Side-chain edits in a minibinder against riboflavin synthase

The target is riboflavin synthase from Hyphomicrobiales.

Target sequence: MNILFTGIITDVGEIESINLDNGKIKISSIFNHEDIDLGASICCSGICLTVVEKNKFNDNSYFCFEVSQETISRSSVKFWKNHTKINLEKSLKFGDEVGGHLVTGHVDYLGEIDSIIKSKNSNVFKIKYPNKYKKFVASKGSICLDGISLTINDVFDDFFSVNIIPHTEENTSWSSVSKGDSVNIEFDVLARYVSRQLEERL

Starting binder: SEARRRARRLARRLISEFARDFRRKLARRKGGVTVRAVVEVYNEVRAEYRDEMRRAGVPADAPEWLQLEFGILAELARVLPEL

Computed backbone of the complex, before any changes:
Amino acid sequence: MNILFTGIITDVGEIESINLDNGKIKISSIFNHEDIDLGASICCSGICLTVVEKNKFNDNSYFCFEVSQETISRSSVKFWKNHTKINLEKSLKFGDEVGGHLVTGHVDYLGEIDSIIKSKNSNVFKIKYPNKYKKFVASKGSICLDGISLTINDVFDDFFSVNIIPHTEENTSWSSVSKGDSVNIEFDVLARYVSRQLEERL
Amino acid sequence: SEARRRARRLARRLISEFARDFRRKLARRKGGVTVRAVVEVYNEVRAEYRDEMRRAGVPADAPEWLQLEFGILAELARVLPEL
Repeated sequence: MNILFTGIITDVGEIESINLDNGKIKISSIFNHEDIDLGASICCSGICLTVVEKNKFNDNSYFCFEVSQETISRSSVKFWKNHTKINLEKSLKFGDEVGGHLVTGHVDYLGEIDSIIKSKNSNVFKIKYPNKYKKFVASKGSICLDGISLTINDVFDDFFSVNIIPHTEENTSWSSVSKGDSVNIEFDVLARYVSRQLEERL
Repeated sequence: SEARRRARRLARRLISEFARDFRRKLARRKGGVTVRAVVEVYNEVRAEYRDEMRRAGVPADAPEWLQLEFGILAELARVLPEL
């Protein structure tokens, strides 16, 4: 089954427990565990993970995942610890709006927040990335950062910028990020597809 | 229902117009056909079409949003080899 997301975050969960040696992760959420089957996919800060266990305790659901060592090494998972905030999105269903863009939950690169410039209506985040990916980063294009669908403002050789309005900042893990923090980056699948098609003609 | 039929007709019309609207916008850009230009123009047309759907009152949970999304992606795939 093809699993897709939109980059619209519907809950900010927390790491309840994590063991990086065996890749077992438990995340708390306000999602109703009865709505999520074992084997279903949840996008966790940009990483598509499969639910292998679920339970409920008090008013929270808890979902357990198993993460490969490859995913740990090439994503922010290697920095996750108890109480780390995790952006959560259930997989796209028929009838859902694509409020952001098509997101796969497969991290392309582990980027870094270069700087945050505060303004009265939004914050401008500069995200550092390798210049080799510049062809996938277009002004007014989409990008997925920690599972969040965002519109790209400015593009430079070594970084690009996004504007984060208060609503998005307050309702995602980005309420608590700082300069130097790692960021899971997924480039727009559209840009990858177009790049492949044009390269085949060159 | 009538609202659903209107939404479906709007999505189909927008999809059918995509190749023309995309080619028109792309042709006005300087610098030739690049990944960046194609992606920027695609996103501009997509944004305009989504605005039309919103103005027409298409409910947020209507399946026509996915119909539009995949329809214009399919049209782009059809147009790319011809550029």

All structures and effects on binding described here were predicted by computation, not measured.

1. Trp65→Tyr changed a residue in the binder's third helix that lay against target Glu97. The variant scored level with the starting design and was not kept. Its placement on the target was uncertain, so no contacts could be assigned to the tyrosine.

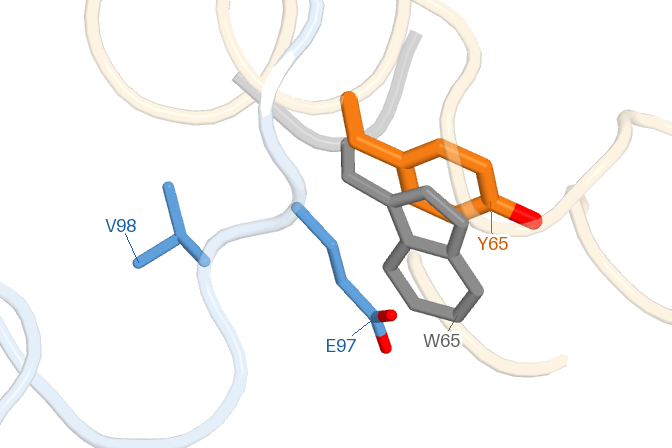
Trp65→Tyr near target Glu97 and Val98, with the old side chain gray, the new one orange and target residues blue. In every panel, a dashed line is a polar contact in that particular model; the text counts only contacts that most of the models share.

2. Ala60→Pro altered a binder loop residue that only grazed target Glu97. The ranking hardly moved, and alanine stayed. Proline brushed target Gly95, Asp96 and Glu97, probably too lightly to matter.

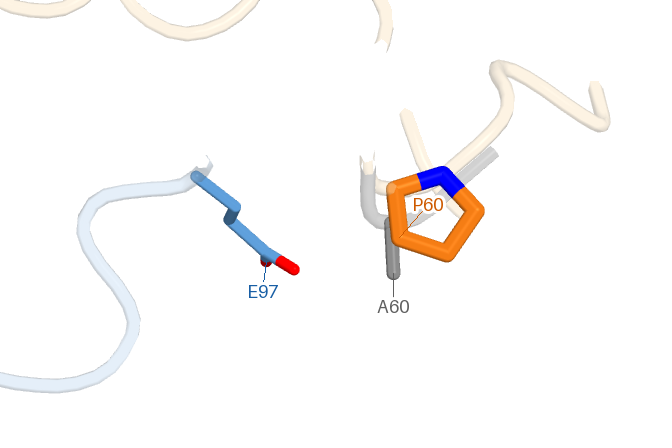
Ala60→Pro beside target Glu97.

3. Ala77→Met lengthened a third-helix side chain resting on target Tyr193. The calculation had no clear preference, and the edit was dropped. Methionine met the same tyrosine and found no new partner, so the extra length apparently added little.

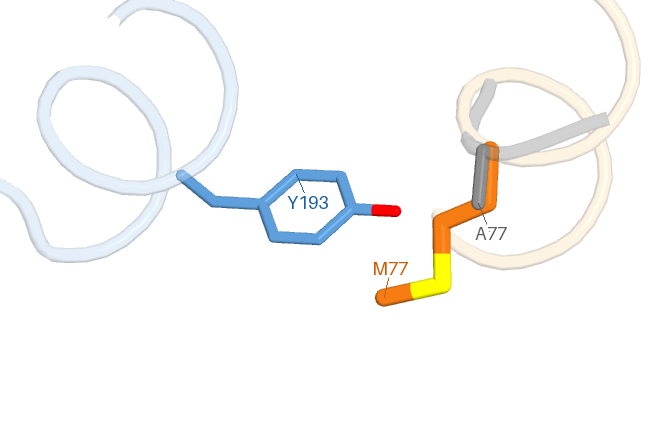
Ala77→Met beside target Tyr193.

4. Glu40→Gln and Tyr42→Val came together in the second helix, where the old residues touched target Ala138 and Leu190, respectively. The pair scored above the starting design and became the best design so far. Gln40 stayed on Ala138, while Val42 just reached target Val194. Binder Arg46 gained contact with Leu190 and a salt bridge to target Asp188, and binder Leu73 met target Tyr193. Removing the bulky ring may have let neighbors settle closer, but neither edit was tested alone.

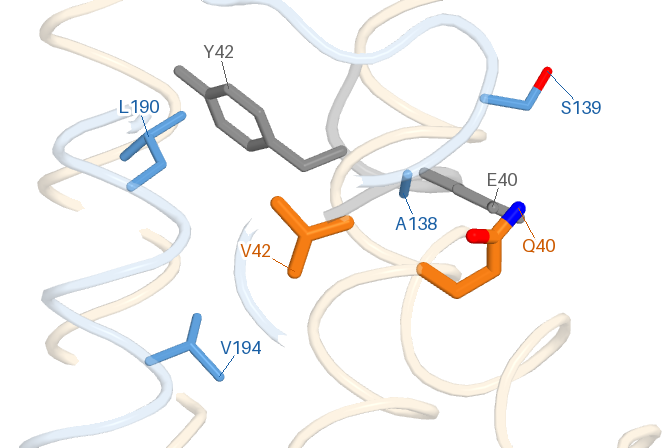
Glu40→Gln and Tyr42→Val with target Ala138, Ser139, Leu190 and Val194.

5. Leu66→Ala and Leu73→Ser shortened third-helix residues, the first touching target Leu92 and Val98, the second target Leu190 and Tyr193. The variant ranked far lower than the best design so far and was discarded. No reliable binding arrangement emerged. Stripping nonpolar surface from both patches is a plausible cause, though each edit's share is unknown.

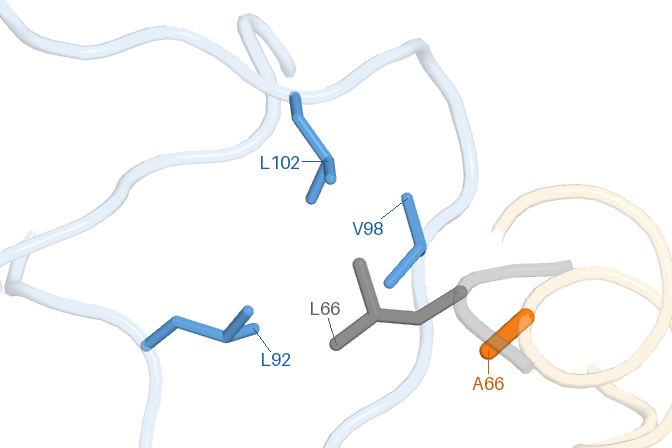
Leu66→Ala with target Leu92, Val98 and Leu102.

6. Ile15→Val, Asp61→Asn and Glu69→Asp were combined. Ile15, in the first helix, had no consistent target contact; loop residue Asp61 lay against the similarly charged target Glu97; and Glu69, in the third helix, touched target Leu102. The combination was superior by the score, and all three were carried forward. Asn61 hydrogen-bonded to Glu97 and paired its backbone with that of target Val98. Val15 stayed off the interface, Asp69 kept Leu102, and binder Arg46 lost target Asp188 and Leu190. Relief of charge repulsion may have helped, but it was not isolated.

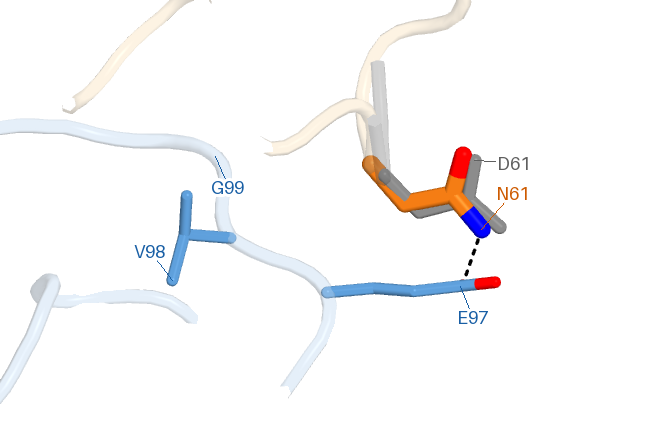
Asp61→Asn with target Glu97, Val98 and Gly99.

7. Val35→Ser and Leu80→Phe changed the second and third helices. The valine had touched target Ser195 and Leu198, and the leucine target Tyr193, Val194, Gln197 and Leu198, with a backbone hydrogen bond to target Arg201. The calculation strongly disfavored the pair, which was set aside. The binder could not be placed with confidence. Either edit might have spoiled a close fit around Leu198.

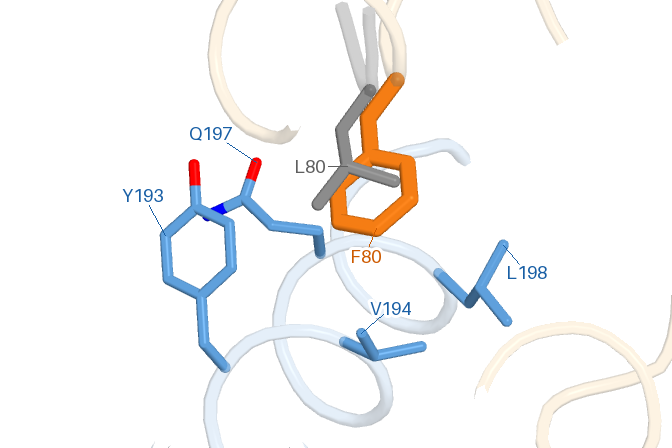
Leu80→Phe with target Tyr193, Val194, Gln197 and Leu198.

8. Pro81→Leu replaced a residue at the end of the third helix that lightly touched target Arg201. It scored far below the best design so far and was rejected. Leucine made fuller contact with Arg201, but binder Asn61 lost its hydrogen bonds to target Glu97 and Val98, and binder Asp69 left target Leu102. Proline's constrained backbone may help position the binder, which a local gain in contact could not replace.

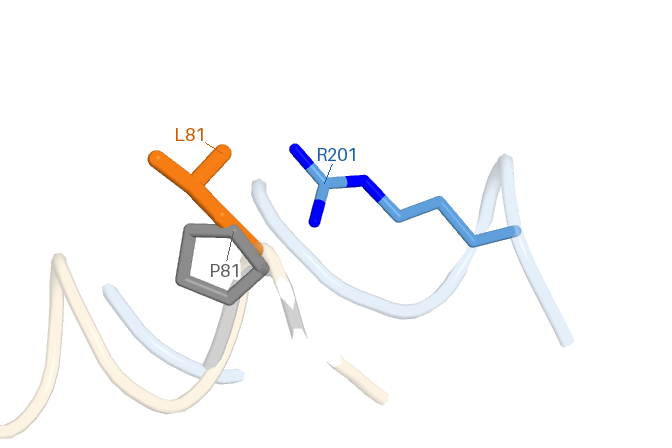
Pro81→Leu beside target Arg201.

9. Arg50→Asp reversed the charge of a second-helix residue that skimmed target Gly100. The variant ranked lower, so arginine remained. Aspartate only brushed target Lys140, Gly141 and Ser142. Binder Arg4 gained a salt bridge to target Glu97, but hydrogen bonds from binder Arg46 to target Ser142 and from binder Asn61 to Glu97 disappeared. A short acid may suit this region poorly, given the acidic target loop nearby.

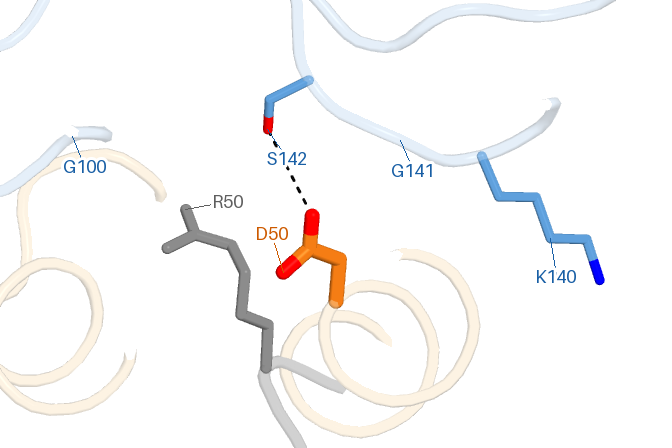
Arg50→Asp with target Gly100, Lys140, Gly141 and Ser142.

10. Gln40→Glu and Asn61→Asp restored two original acids. The glutamine had grazed target Ala138, and the asparagine had hydrogen-bonded to target Glu97 and Val98. The score was essentially unchanged, and the amides were retained. Glu40 had no lasting contact, and Asp61 lost those bonds, while binder Arg4 formed a salt bridge with Glu97. Such gains may have compensated, or the amides mattered less than their contacts suggested.

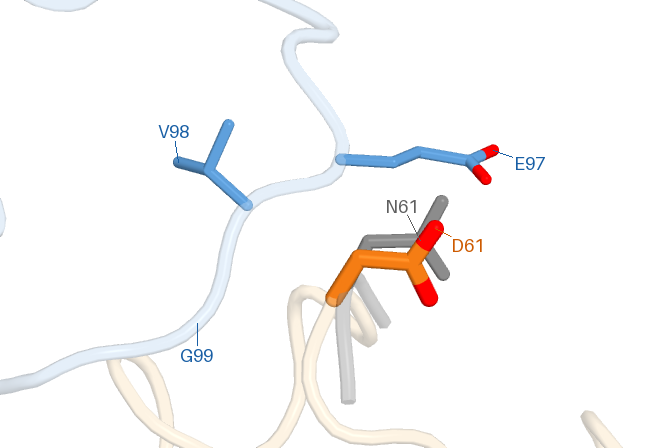
Asn61→Asp with target Glu97, Val98 and Gly99.

11. Leu83→Trp enlarged the binder's last residue, which sat against target Leu198 and hydrogen-bonded through its backbone to target Arg201. The result was inferior by the score and was not adopted. Tryptophan only skimmed Leu198, and the hydrogen bond was gone, suggesting that the large ring could not sit where leucine did.

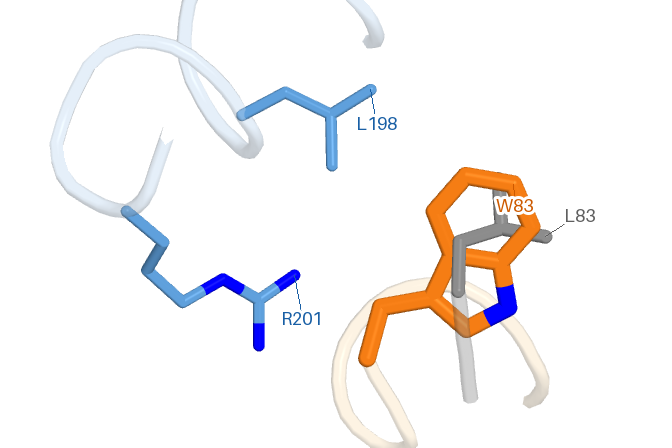
Leu83→Trp with target Leu198 and Arg201.

12. Val35→Met put a longer side chain where valine touched target Ser195 and Leu198. This ranked much lower, and valine stayed. Methionine kept both partners and added target Lys135 and Glu199, so the contacts alone do not explain the drop. The site may need a compact nonpolar residue.

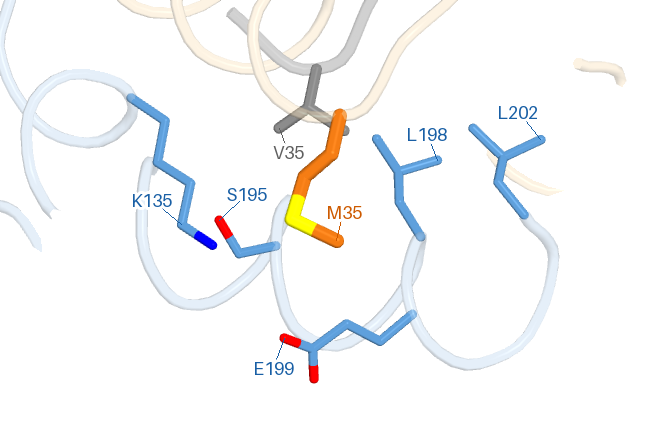
Val35→Met with target Lys135, Ser195, Leu198, Glu199 and Leu202.

13. Leu66→Asn and Pro81→Asp introduced polar groups where leucine touched target Val98 and Leu102 and proline grazed target Arg201. The pair scored far below the best design so far and was dropped. Asn66 kept only Val98, Asp81 held no steady contact, and binder Arg46 and Asn61 lost hydrogen bonds to the target. Asparagine probably suits the nonpolar patch poorly, though losing proline could itself account for the result, as trial 8 suggests.

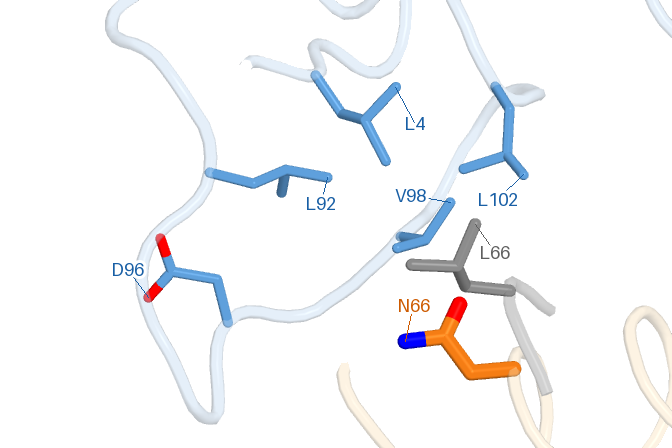
Leu66→Asn with target Leu4, Leu92, Asp96, Val98 and Leu102.

14. Asn43→Ala trimmed a second-helix residue that pressed against target Ala138. The calculation strongly favored it, and it became the best design so far. Alanine lightly touched the target stretch from Ala138 to Gly141. Binder Gln40 settled onto Ala138 and hydrogen-bonded to the backbone of target Ser139, and binder Val42 reached target Leu190. The small, helix-favoring side chain probably allowed a closer approach. The gain came even though binder Asn61 lost its hydrogen bonds and binder Leu66 left target Leu102.

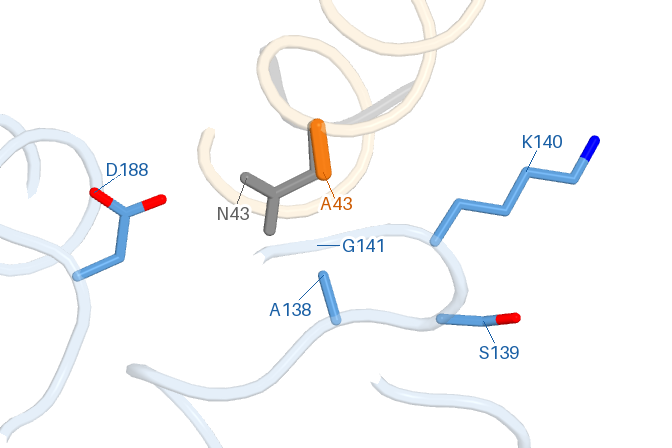
Asn43→Ala with target Ala138, Ser139, Lys140, Gly141 and Asp188.

15. Gln40→Tyr and Leu66→His replaced the glutamine that engaged target Ala138 and Ser139 and the leucine on target Val98. The variant ranked lower and was not kept. His66 touched target Thr6, Val98, His101 and Leu102 and hydrogen-bonded to the His101 backbone. Tyr40 kept Ala138 but lacked the Ser139 bond, while binder Val42 lost target Leu190 and binder Arg46 its bond to target Gly100. Losses along the second helix may have outweighed the histidine's gains.

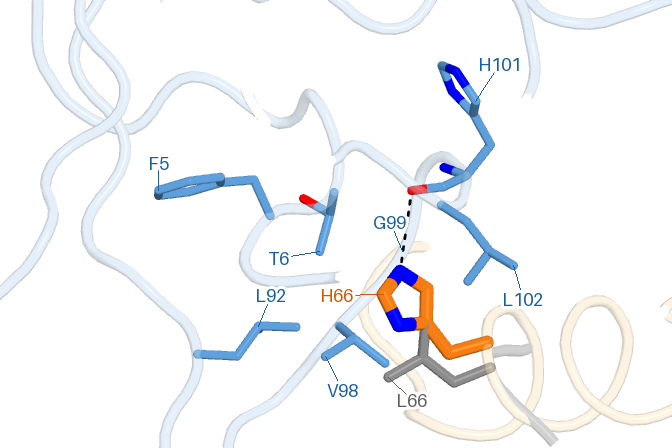
Leu66→His with target Phe5, Thr6, Leu92, Val98, Gly99, His101 and Leu102.

16. Leu80→Trp, Pro81→Ala and Leu83→Phe remade the binder's tail. All three old residues made backbone hydrogen bonds to target Arg201; both leucines touched target Leu198, and Leu80 also met target Tyr193, Val194 and Gln197. The set was far inferior by the score and was discarded. Trp80 lost Tyr193 and Val194, while Ala81 and Phe83 merely brushed Arg201. Bulky rings, the missing proline or both may have unseated this end.

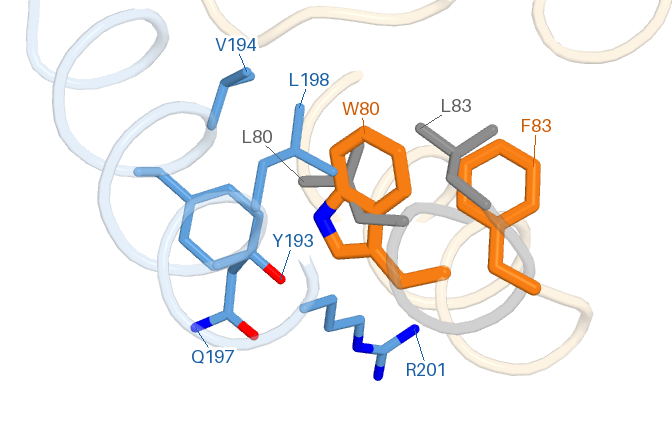
Leu80→Trp and Leu83→Phe with target Tyr193, Val194, Gln197, Leu198 and Arg201.

17. Asp69→Glu, Leu76→Arg and Pro81→Leu altered the third helix, where the old residues contacted target Leu102, target Tyr193 and Val194, and target Arg201, respectively. The calculation heavily disfavored the combination, and it was rejected. The prediction gave no dependable placement. Putting a charge against a nonpolar patch was probably costly, but Pro81→Leu had already caused a large drop alone.

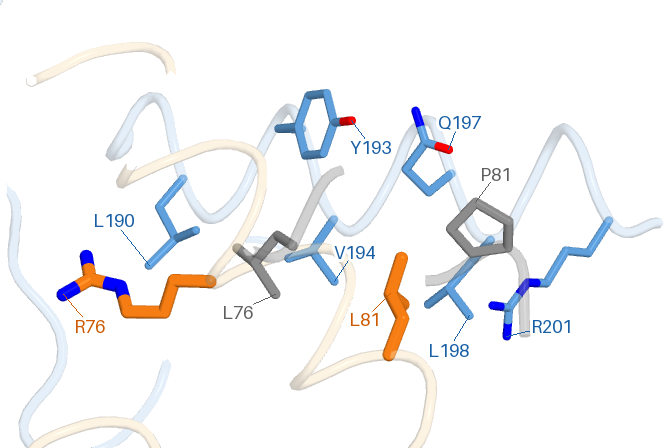
Leu76→Arg and Pro81→Leu with target Leu190, Tyr193, Val194, Gln197, Leu198 and Arg201.

The best design overall came from trial 14 and carried Ile15→Val, Glu40→Gln, Tyr42→Val, Asn43→Ala, Asp61→Asn and Glu69→Asp. It ranked far higher than the start, with a confidently predicted interface.

Final binder: SEARRRARRLARRLVSEFARDFRRKLARRKGGVTVRAVVQVVAEVRAEYRDEMRRAGVPANAPEWLQLDFGILAELARVLPEL

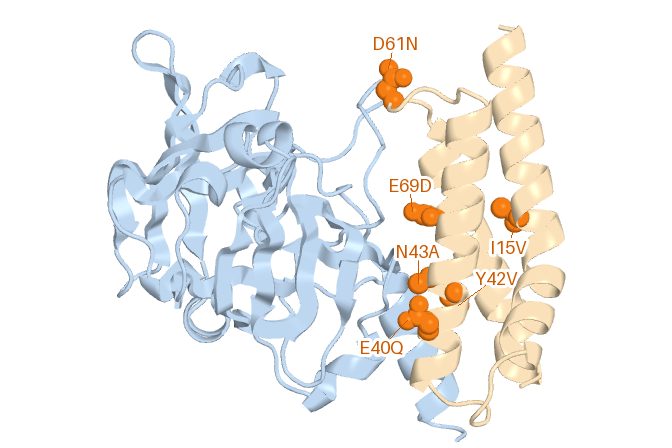
The final complex, with the target pale blue, the binder pale orange and side chains that differ from the start as orange spheres.

The predictions favor compact or medium-sized nonpolar side chains against the target helix bearing Leu190, Tyr193, Val194 and Leu198. The binder supplied these with valines at 35, 38, 39 and 42 and leucines at 73, 76, 80 and 83, while its Leu66 and Phe70 covered target Val98 and Leu102. Near target Ala138 to Gly141, the models favor a small residue at binder position 43, the clearest single gain. Polar contacts came from binder Gln40 to the target Ser139 backbone, Arg46 and Arg50 to the target Gly100 backbone, and the tail's backbone to target Arg201. Asn61 appeared less essential.

The calculations argue against replacing binder Pro81, lengthening Val35, placing an acid at 50 or putting a large ring at 83. Variants with rings at 80, or polar residues at 66, 73 or 76, also ranked lower, though always alongside other edits. Added contacts alone did not ensure better predicted binding.